# Mutating an antibody Fv against a GreA/GreB transcription elongation factor

The target is the Weeksellaceae protein annotated as transcription elongation factor, GreA/GreB, C-term.

Target sequence: MKRADIITIIIEKQKGVIDSLKQTVERYKTASDMDEESTHDPEDFSQQTQAKDMQLRYEKTLKEAEQNLAFLEGELKTSHDKIERGALIETDQSFLFVGISVPVFIFESKEVVTFSDHAPVFQNIKRKNKGESIEVGSKSLQIIDFC

Starting Fv, with VH and VL each numbered sequentially: VH: EVQLVESGGGLIQPGGSLRLSCVVSGFIFDLSHISWIRQAPGKGLEWVSVILIDGDTKYADSVKGRFTISRDSSQNTLYLQMNSLRAEDTAVYYCARPPSQGIAWGQGTLVTVSS VL: DIQMTQSPSPLSASVGDRVTITCQASQDINNYLNWYQQKPGKAPKLLIHDAKTLQAGVPSRFSGSGSGTDFTFTISSLQPEDIATYYCQQSLFLYVTFGGGTKVEIK

The two are predicted to dock like this:
Amino acid sequence: MKRADIITIIIEKQKGVIDSLKQTVERYKTASDMDEESTHDPEDFSQQTQAKDMQLRYEKTLKEAEQNLAFLEGELKTSHDKIERGALIETDQSFLFVGISVPVFIFESKEVVTFSDHAPVFQNIKRKNKGESIEVGSKSLQIIDFC
Amino acid sequence: EVQLVESGGGLIQPGGSLRLSCVVSGFIFDLSHISWIRQAPGKGLEWVSVILIDGDTKYADSVKGRFTISRDSSQNTLYLQMNSLRAEDTAVYYCARPPSQGIAWGQGTLVTVSS
Amino acid sequence: DIQMTQSPSPLSASVGDRVTITCQASQDINNYLNWYQQKPGKAPKLLIHDAKTLQAGVPSRFSGSGSGTDFTFTISSLQPEDIATYYCQQSLFLYVTFGGGTKVEIK
């Protein structure tokens, strides 16, 4: 129950990022296309090149964000019996979701913290079990449950 | 109690280097995105850099290539290495954690870049 | 790199006045915009998140509007306890960028 609710919120946040990236790509695409009508003014050519470079960079970011959304949508229908990519971990202090990163938010008075499975903190918590404590920096967390 | 304490500021000539430190306590360092934010005299707040939980780093365009953010989790310390300093880098530098539990930042450390 | 521009700063108003603060982002940030209140010597307090959503326990005289690049924070009737500096803050990506702040004073 908590898993689906939390992942739904993460999905909503990811969709917002994707929408913003799409609008930003369109802005740079429009700036790049206007340059097709320009003469050989060096200043106009430099601005066209910069706009095209930004368009391509944001298109790459958009593609990665869309792949992350697909991952999240797949995770709505799954559960995990170990701490791995896609797991949602409830601790005494926070919820942790492994797989992608979105801004921290509050669910049931606890922070929901998201990070990739490459994060150093994931190396500390992978393969831990319910009821174990994990050391994160100078503090410890107790794993209440995961799924 | 959340605490962030900056240090390492001082007077430096243009082109010089400084390393700022931020010692933190009262929260889980490795579960926070932590930023450097600066404020030039009489000006607004300017974001400088962030280190993410994943270890990825981001920089403002004005400092990219000159500044490096890093952390030492065993010492609960965030660093900002500042190279090729310019007069416009003169500011009070703060470290800050994300706003999901409110903004927490330190008292700041002054960096003055002048000849 | 996302720049946040607040205006006005500073702002003087009388008790009971409608106070409006604007924030402009250098690129589209959808609704990833928060508003904070900071009183001297106190930690910042989140008032509004996701551009328009009022935090629980925050008085209804505070409101937010906007999306994309242009955002507005409003105090419908300024009270003496509202003297503070107000910041907008974006969180579209995994980093935080603030506006320069608007100090609200009673004239």

All structures and binding effects here are computed, not measured.

## 1. VH S100T

VH S100, in CDR-H3, rests against V104 on a target strand. Predicted binding after S100T is about the same, so serine stays.

Threonine keeps the hydroxyl and adds a methyl group. It reaches target F105 and I106 as well as V104, while VH D54 loses touch with target F115. The extra methyl seems to fit without contributing much.

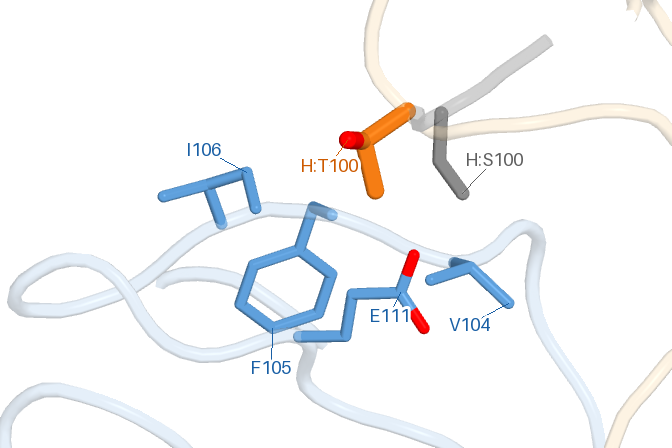
VH S100T near target V104, F105, I106 and E111, with the old side chain gray, the new one orange and the target's residues blue. These views use one predicted model apiece and draw its polar contacts as dashes; the text goes by what most predictions agree on, which may be fewer bonds.

## 2. VL Q27Y

VL Q27, in CDR-L1, makes a hydrogen bond to the target's helical residue Y58. In the Q27Y variant, the modelled bond with the target is about as strong as in the best design so far, and the mutation is set aside.

The tyrosine gives up Y58 and lies against target T24. VL D28 loses its hydrogen bond to target S20, VL L92 its contact with S20, and VH D54 its contact with target F115. Either the ring compensates, or these interactions are worth little.

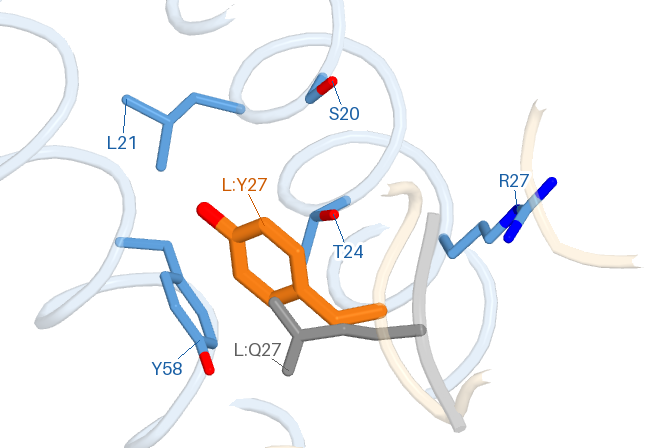
VL Q27Y with target S20, L21, T24, R27 and Y58.

## 3. VH I53Y

VH I53, in CDR-H2, sits against the aromatic ring of target F115. Placed in the best design so far, I53Y shifts predicted binding very unfavorably and is dropped.

The variant cannot be placed on the target reliably, so there are no new contacts to interpret. A plausible explanation is that a long, rigid tyrosine does not fit a space suited to isoleucine.

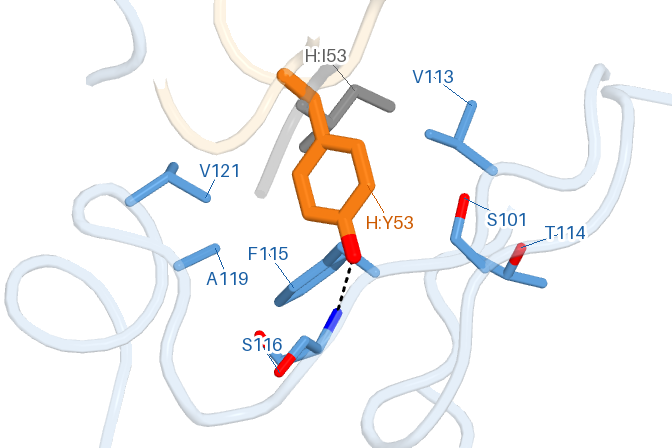
VH I53Y beside target V113, T114, F115, S116, A119 and V121.

## 4. VH L31M

VH L31, in CDR-H1, nestles against the hydrophobic target residues L96 and V121. Binding after L31M is predicted to be weaker, so leucine remains.

Methionine keeps both partners and extends to target L141, but in the other chain, VL Q27 and D28 lose their hydrogen bonds to target Y58 and S20. Those bonds also vanish in candidate 2 at no clear cost, so they are an incomplete explanation. Branched leucine may simply fill this patch better than flexible methionine.

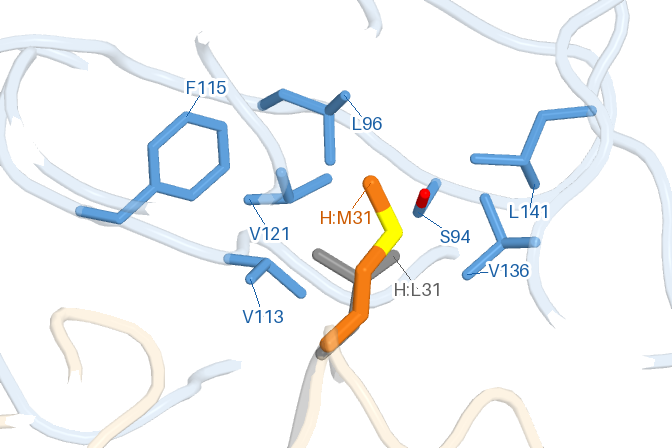
VH L31M among target L96, V113, F115, V121, V136 and L141.

## 5. VH F27N

VH F27, in CDR-H1, only grazes target K139. The F27N variant is expected to hold the target about as well as the best design so far, and it is not carried forward.

Asparagine forms a hydrogen bond to target Q93 and makes contact with K139, while VH D30 gains a hydrogen bond to the backbone of target G137. In exchange, VH I28 leaves target V136 and K139, and VH D54 leaves target F115. The polar gains may roughly cancel the lost packing.

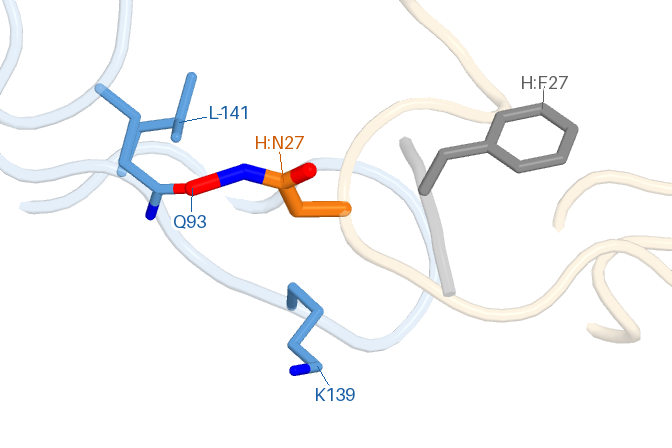
VH F27N with target Q93, K139 and L141.

## 6. VH I53S

This candidate replaces VH I53, the partner of target F115, with a small polar residue. I53S moves computed binding in the unfavorable direction, and isoleucine is kept.

Serine only brushes F115 and its neighbors, and the Fv shifts on the target. VH D30 picks up target V121, and VH L31 picks up F115 and I125. However, VH D54 loses F115 and its hydrogen bond to the target's S116 backbone, and framework residue VH N76 loses its hydrogen bond to target S138. Position 53 probably needs enough nonpolar bulk to keep CDR-H2 seated.

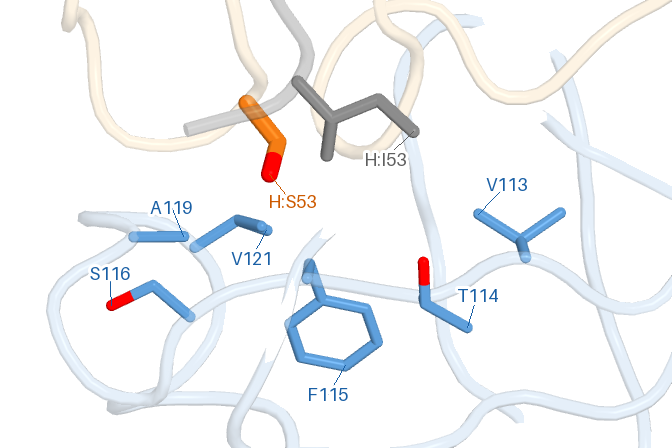
VH I53S beside target V113, T114, F115, S116, A119 and V121.

## 7. VH I53V

Here VH I53, which leans on target F115, is shortened by one carbon. Predicted binding after I53V is essentially unchanged, so the design keeps isoleucine.

Valine preserves the F115 contact. Like isoleucine, it is hydrophobic and branches close to the backbone. Together with tyrosine and serine, it suggests that this site prefers a compact aliphatic side chain, with a little freedom in length.

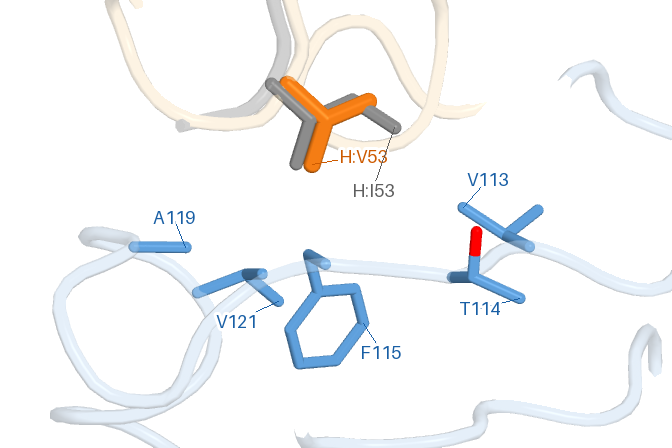
VH I53V beside target V113, T114, F115, A119 and V121.

## 8. VH F27T

VH F27, with its glancing contact to target K139, now becomes threonine. The modelled bond with the target in this variant is about as strong as in the best design so far, and phenylalanine stays.

Threonine also just skims K139, and VH D54 loses its contact with target F115. Since phenylalanine, asparagine and threonine all fare alike, this position likely contributes little to the interface.

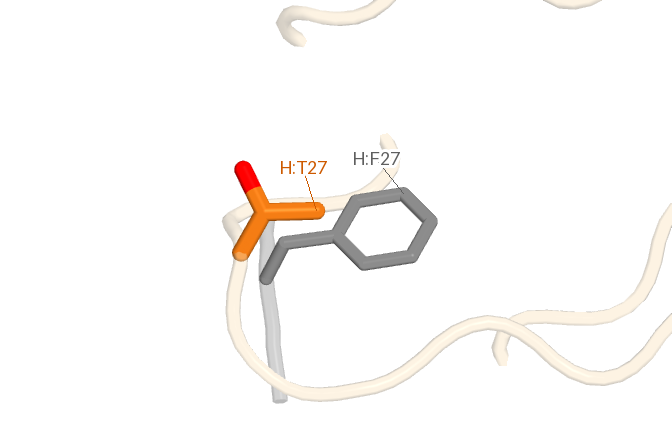
VH F27T, with no target residue close enough to be drawn.

## 9. VL S91M

VL S91, in CDR-L3, makes only faint contact with P103 in a target loop. Placed in the best design so far, S91M shifts predicted binding favorably and is carried forward.

Methionine itself still only grazes P103. The gains are nearby in CDR-L1, where VL N30 now meets target G16 and VL Y32 meets P103, while VH D54 loses target F115. The larger nonpolar side chain may work indirectly, supporting CDR-L1 in a shape that fits the target better.

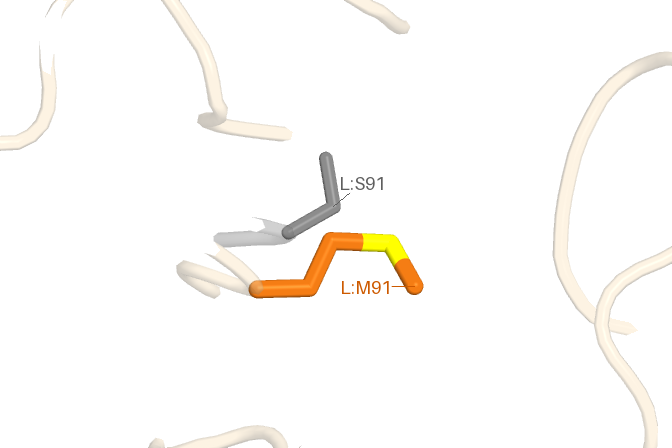
VL S91M, with no target residue near enough to appear.

## 10. VH R97Y

In the design that now carries VL M91, VH R97 of CDR-H3 forms a salt bridge with target E111. Binding after R97Y is computed to be about the same, so arginine is retained.

Tyrosine makes no stable contact with the target, yet the loss of the salt bridge has no clear cost. Charged pairs often yield little net benefit because both partners also interact well with water, which may be the case here.

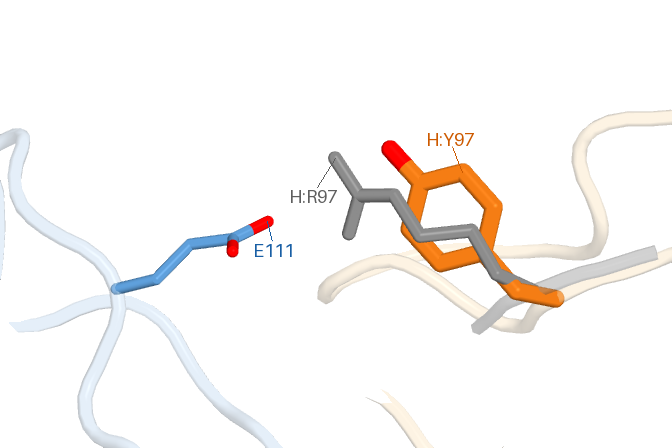
VH R97Y and target E111.

## 11. VH P99L

VH P99, in CDR-H3, lies just within reach of target V104. In the P99L variant, the predicted bond with the target is stronger than in the best design so far, and leucine joins VL M91 in the design.

Leucine settles against V104, and neighboring VH S100 gains a backbone-to-backbone hydrogen bond with that same residue. VL Y32 gives up contacts with target V17 and P103. Proline restricts the backbone, so replacing it probably lets the loop align with the target strand while supplying a longer side chain to cover the valine.

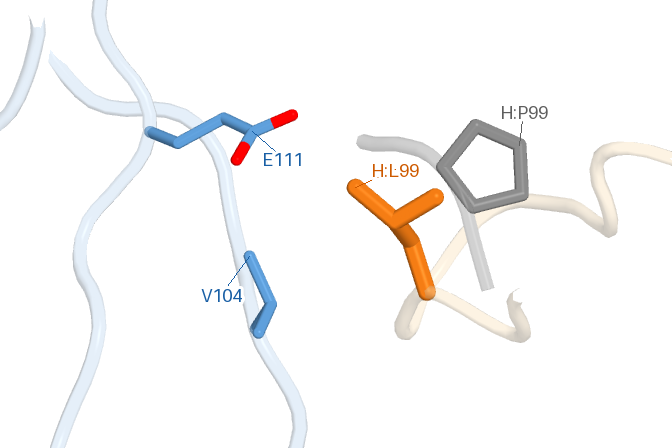
VH P99L with target V104 and E111, the old binder laid onto the new pose.

## 12. VL L92V

VL L92, in CDR-L3, lies against V17 and S20 on a target helix. Introducing L92V shifts modelled binding unfavorably, so the mutation is discarded.

Valine touches target G16 instead. VH H33 gains a hydrogen bond to the target's V102 backbone, and VH S100 gains one to target K13 and a contact with F105. Meanwhile, the hydrogen bonds from VH N76, VL Q27 and VL D28 to target S138, Y58 and S20 disappear. Valine is probably too short to reach V17, and the interface rearranges without recovering the loss.

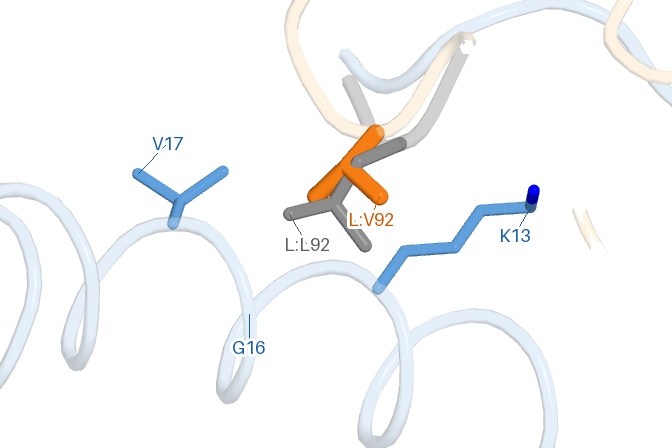
VL L92V with target K13, G16 and V17, the old binder laid onto the new pose.

## 13. VH L99R

The recently added VH L99 covers target V104. Expected binding after L99R is about the same, and leucine stays.

Arginine keeps the V104 contact, presumably through the hydrocarbon part of its side chain, and adds a salt bridge with target E111. As in candidate 10, pairing with E111 makes little difference. What leucine and arginine share, a freer backbone than proline and enough reach for V104, likely matters more.

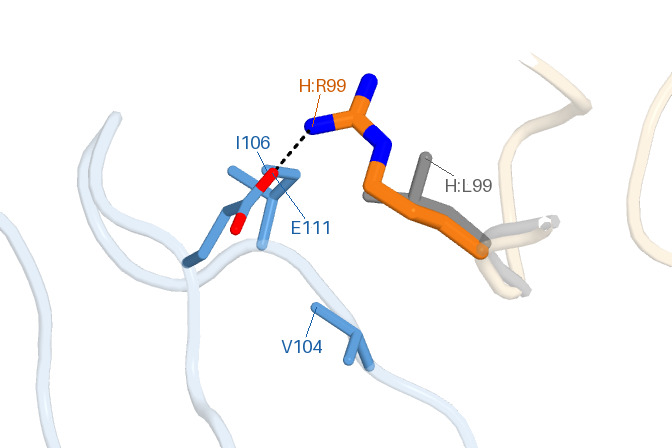
VH L99R with target V104, I106 and E111.

## 14. VL Y32L

VL Y32, in CDR-L1, rests on target G16 and makes a hydrogen bond to the backbone of target K13. The Y32L variant is predicted to bind more weakly than the best design so far and is not kept.

Leucine scarcely reaches K13, and the surroundings rearrange. VL D28 loses target S20, VL Q27 switches its hydrogen bond from target Y58 to S20, and the VL D1 backbone takes over Y58. VH D54 gains a contact with target S116. Tyrosine probably suits this spot because its flat ring can lie where glycine leaves the helix exposed, while its hydroxyl reaches the backbone. Leucine offers neither feature.

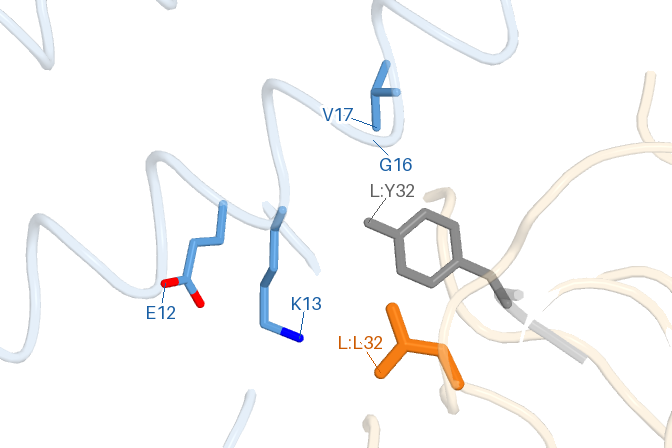
VL Y32L with target E12, K13, G16 and V17.

## What this target wants

The best design overall combines VL S91M and VH P99L. It is predicted to bind far better than the starting Fv, with a confidently modelled interface.

Final sequence: VH: EVQLVESGGGLIQPGGSLRLSCVVSGFIFDLSHISWIRQAPGKGLEWVSVILIDGDTKYADSVKGRFTISRDSSQNTLYLQMNSLRAEDTAVYYCARPLSQGIAWGQGTLVTVSS VL: DIQMTQSPSPLSASVGDRVTITCQASQDINNYLNWYQQKPGKAPKLLIHDAKTLQAGVPSRFSGSGSGTDFTFTISSLQPEDIATYYCQQMLFLYVTFGGGTKVEIK

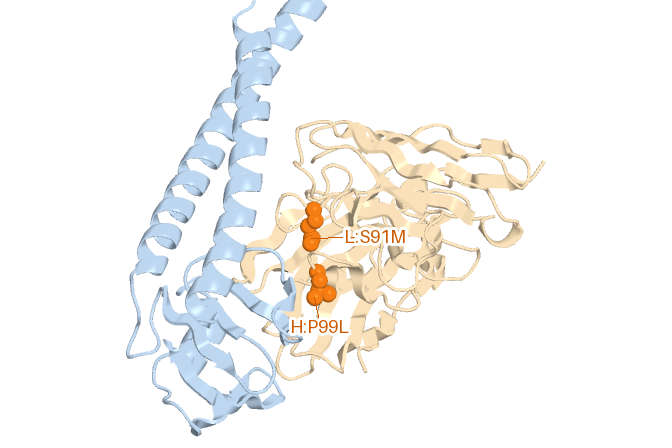
The final complex, with the target pale blue, the binder pale orange and the side chains that differ from the start as orange spheres.

In VH, the predictions favor well-fitted aliphatic side chains: leucine at 31 against target L96, V113 and V121, and isoleucine or valine at 53 against target F115. At VH 99 they favor leucine or arginine, which covers target V104 while the VH S100 backbone bonds to it.

In VL, they favor tyrosine at 32 for target K13 and G16, leucine at 92 for target V17 and S20, and methionine at 91, which touches target P103 in the final model. VH I28 and VL F93 and L94 add further hydrophobic contacts, though no candidate tests them.

The predictions argue against a bulky ring or a small polar residue at VH 53, methionine at VH 31, proline at VH 99, and smaller side chains at VL 32 and 92. Changes at position 27 of either chain and salt bridges to target E111 have little computed effect. Overall, shape and close fit appear to count for more than extra polar contacts.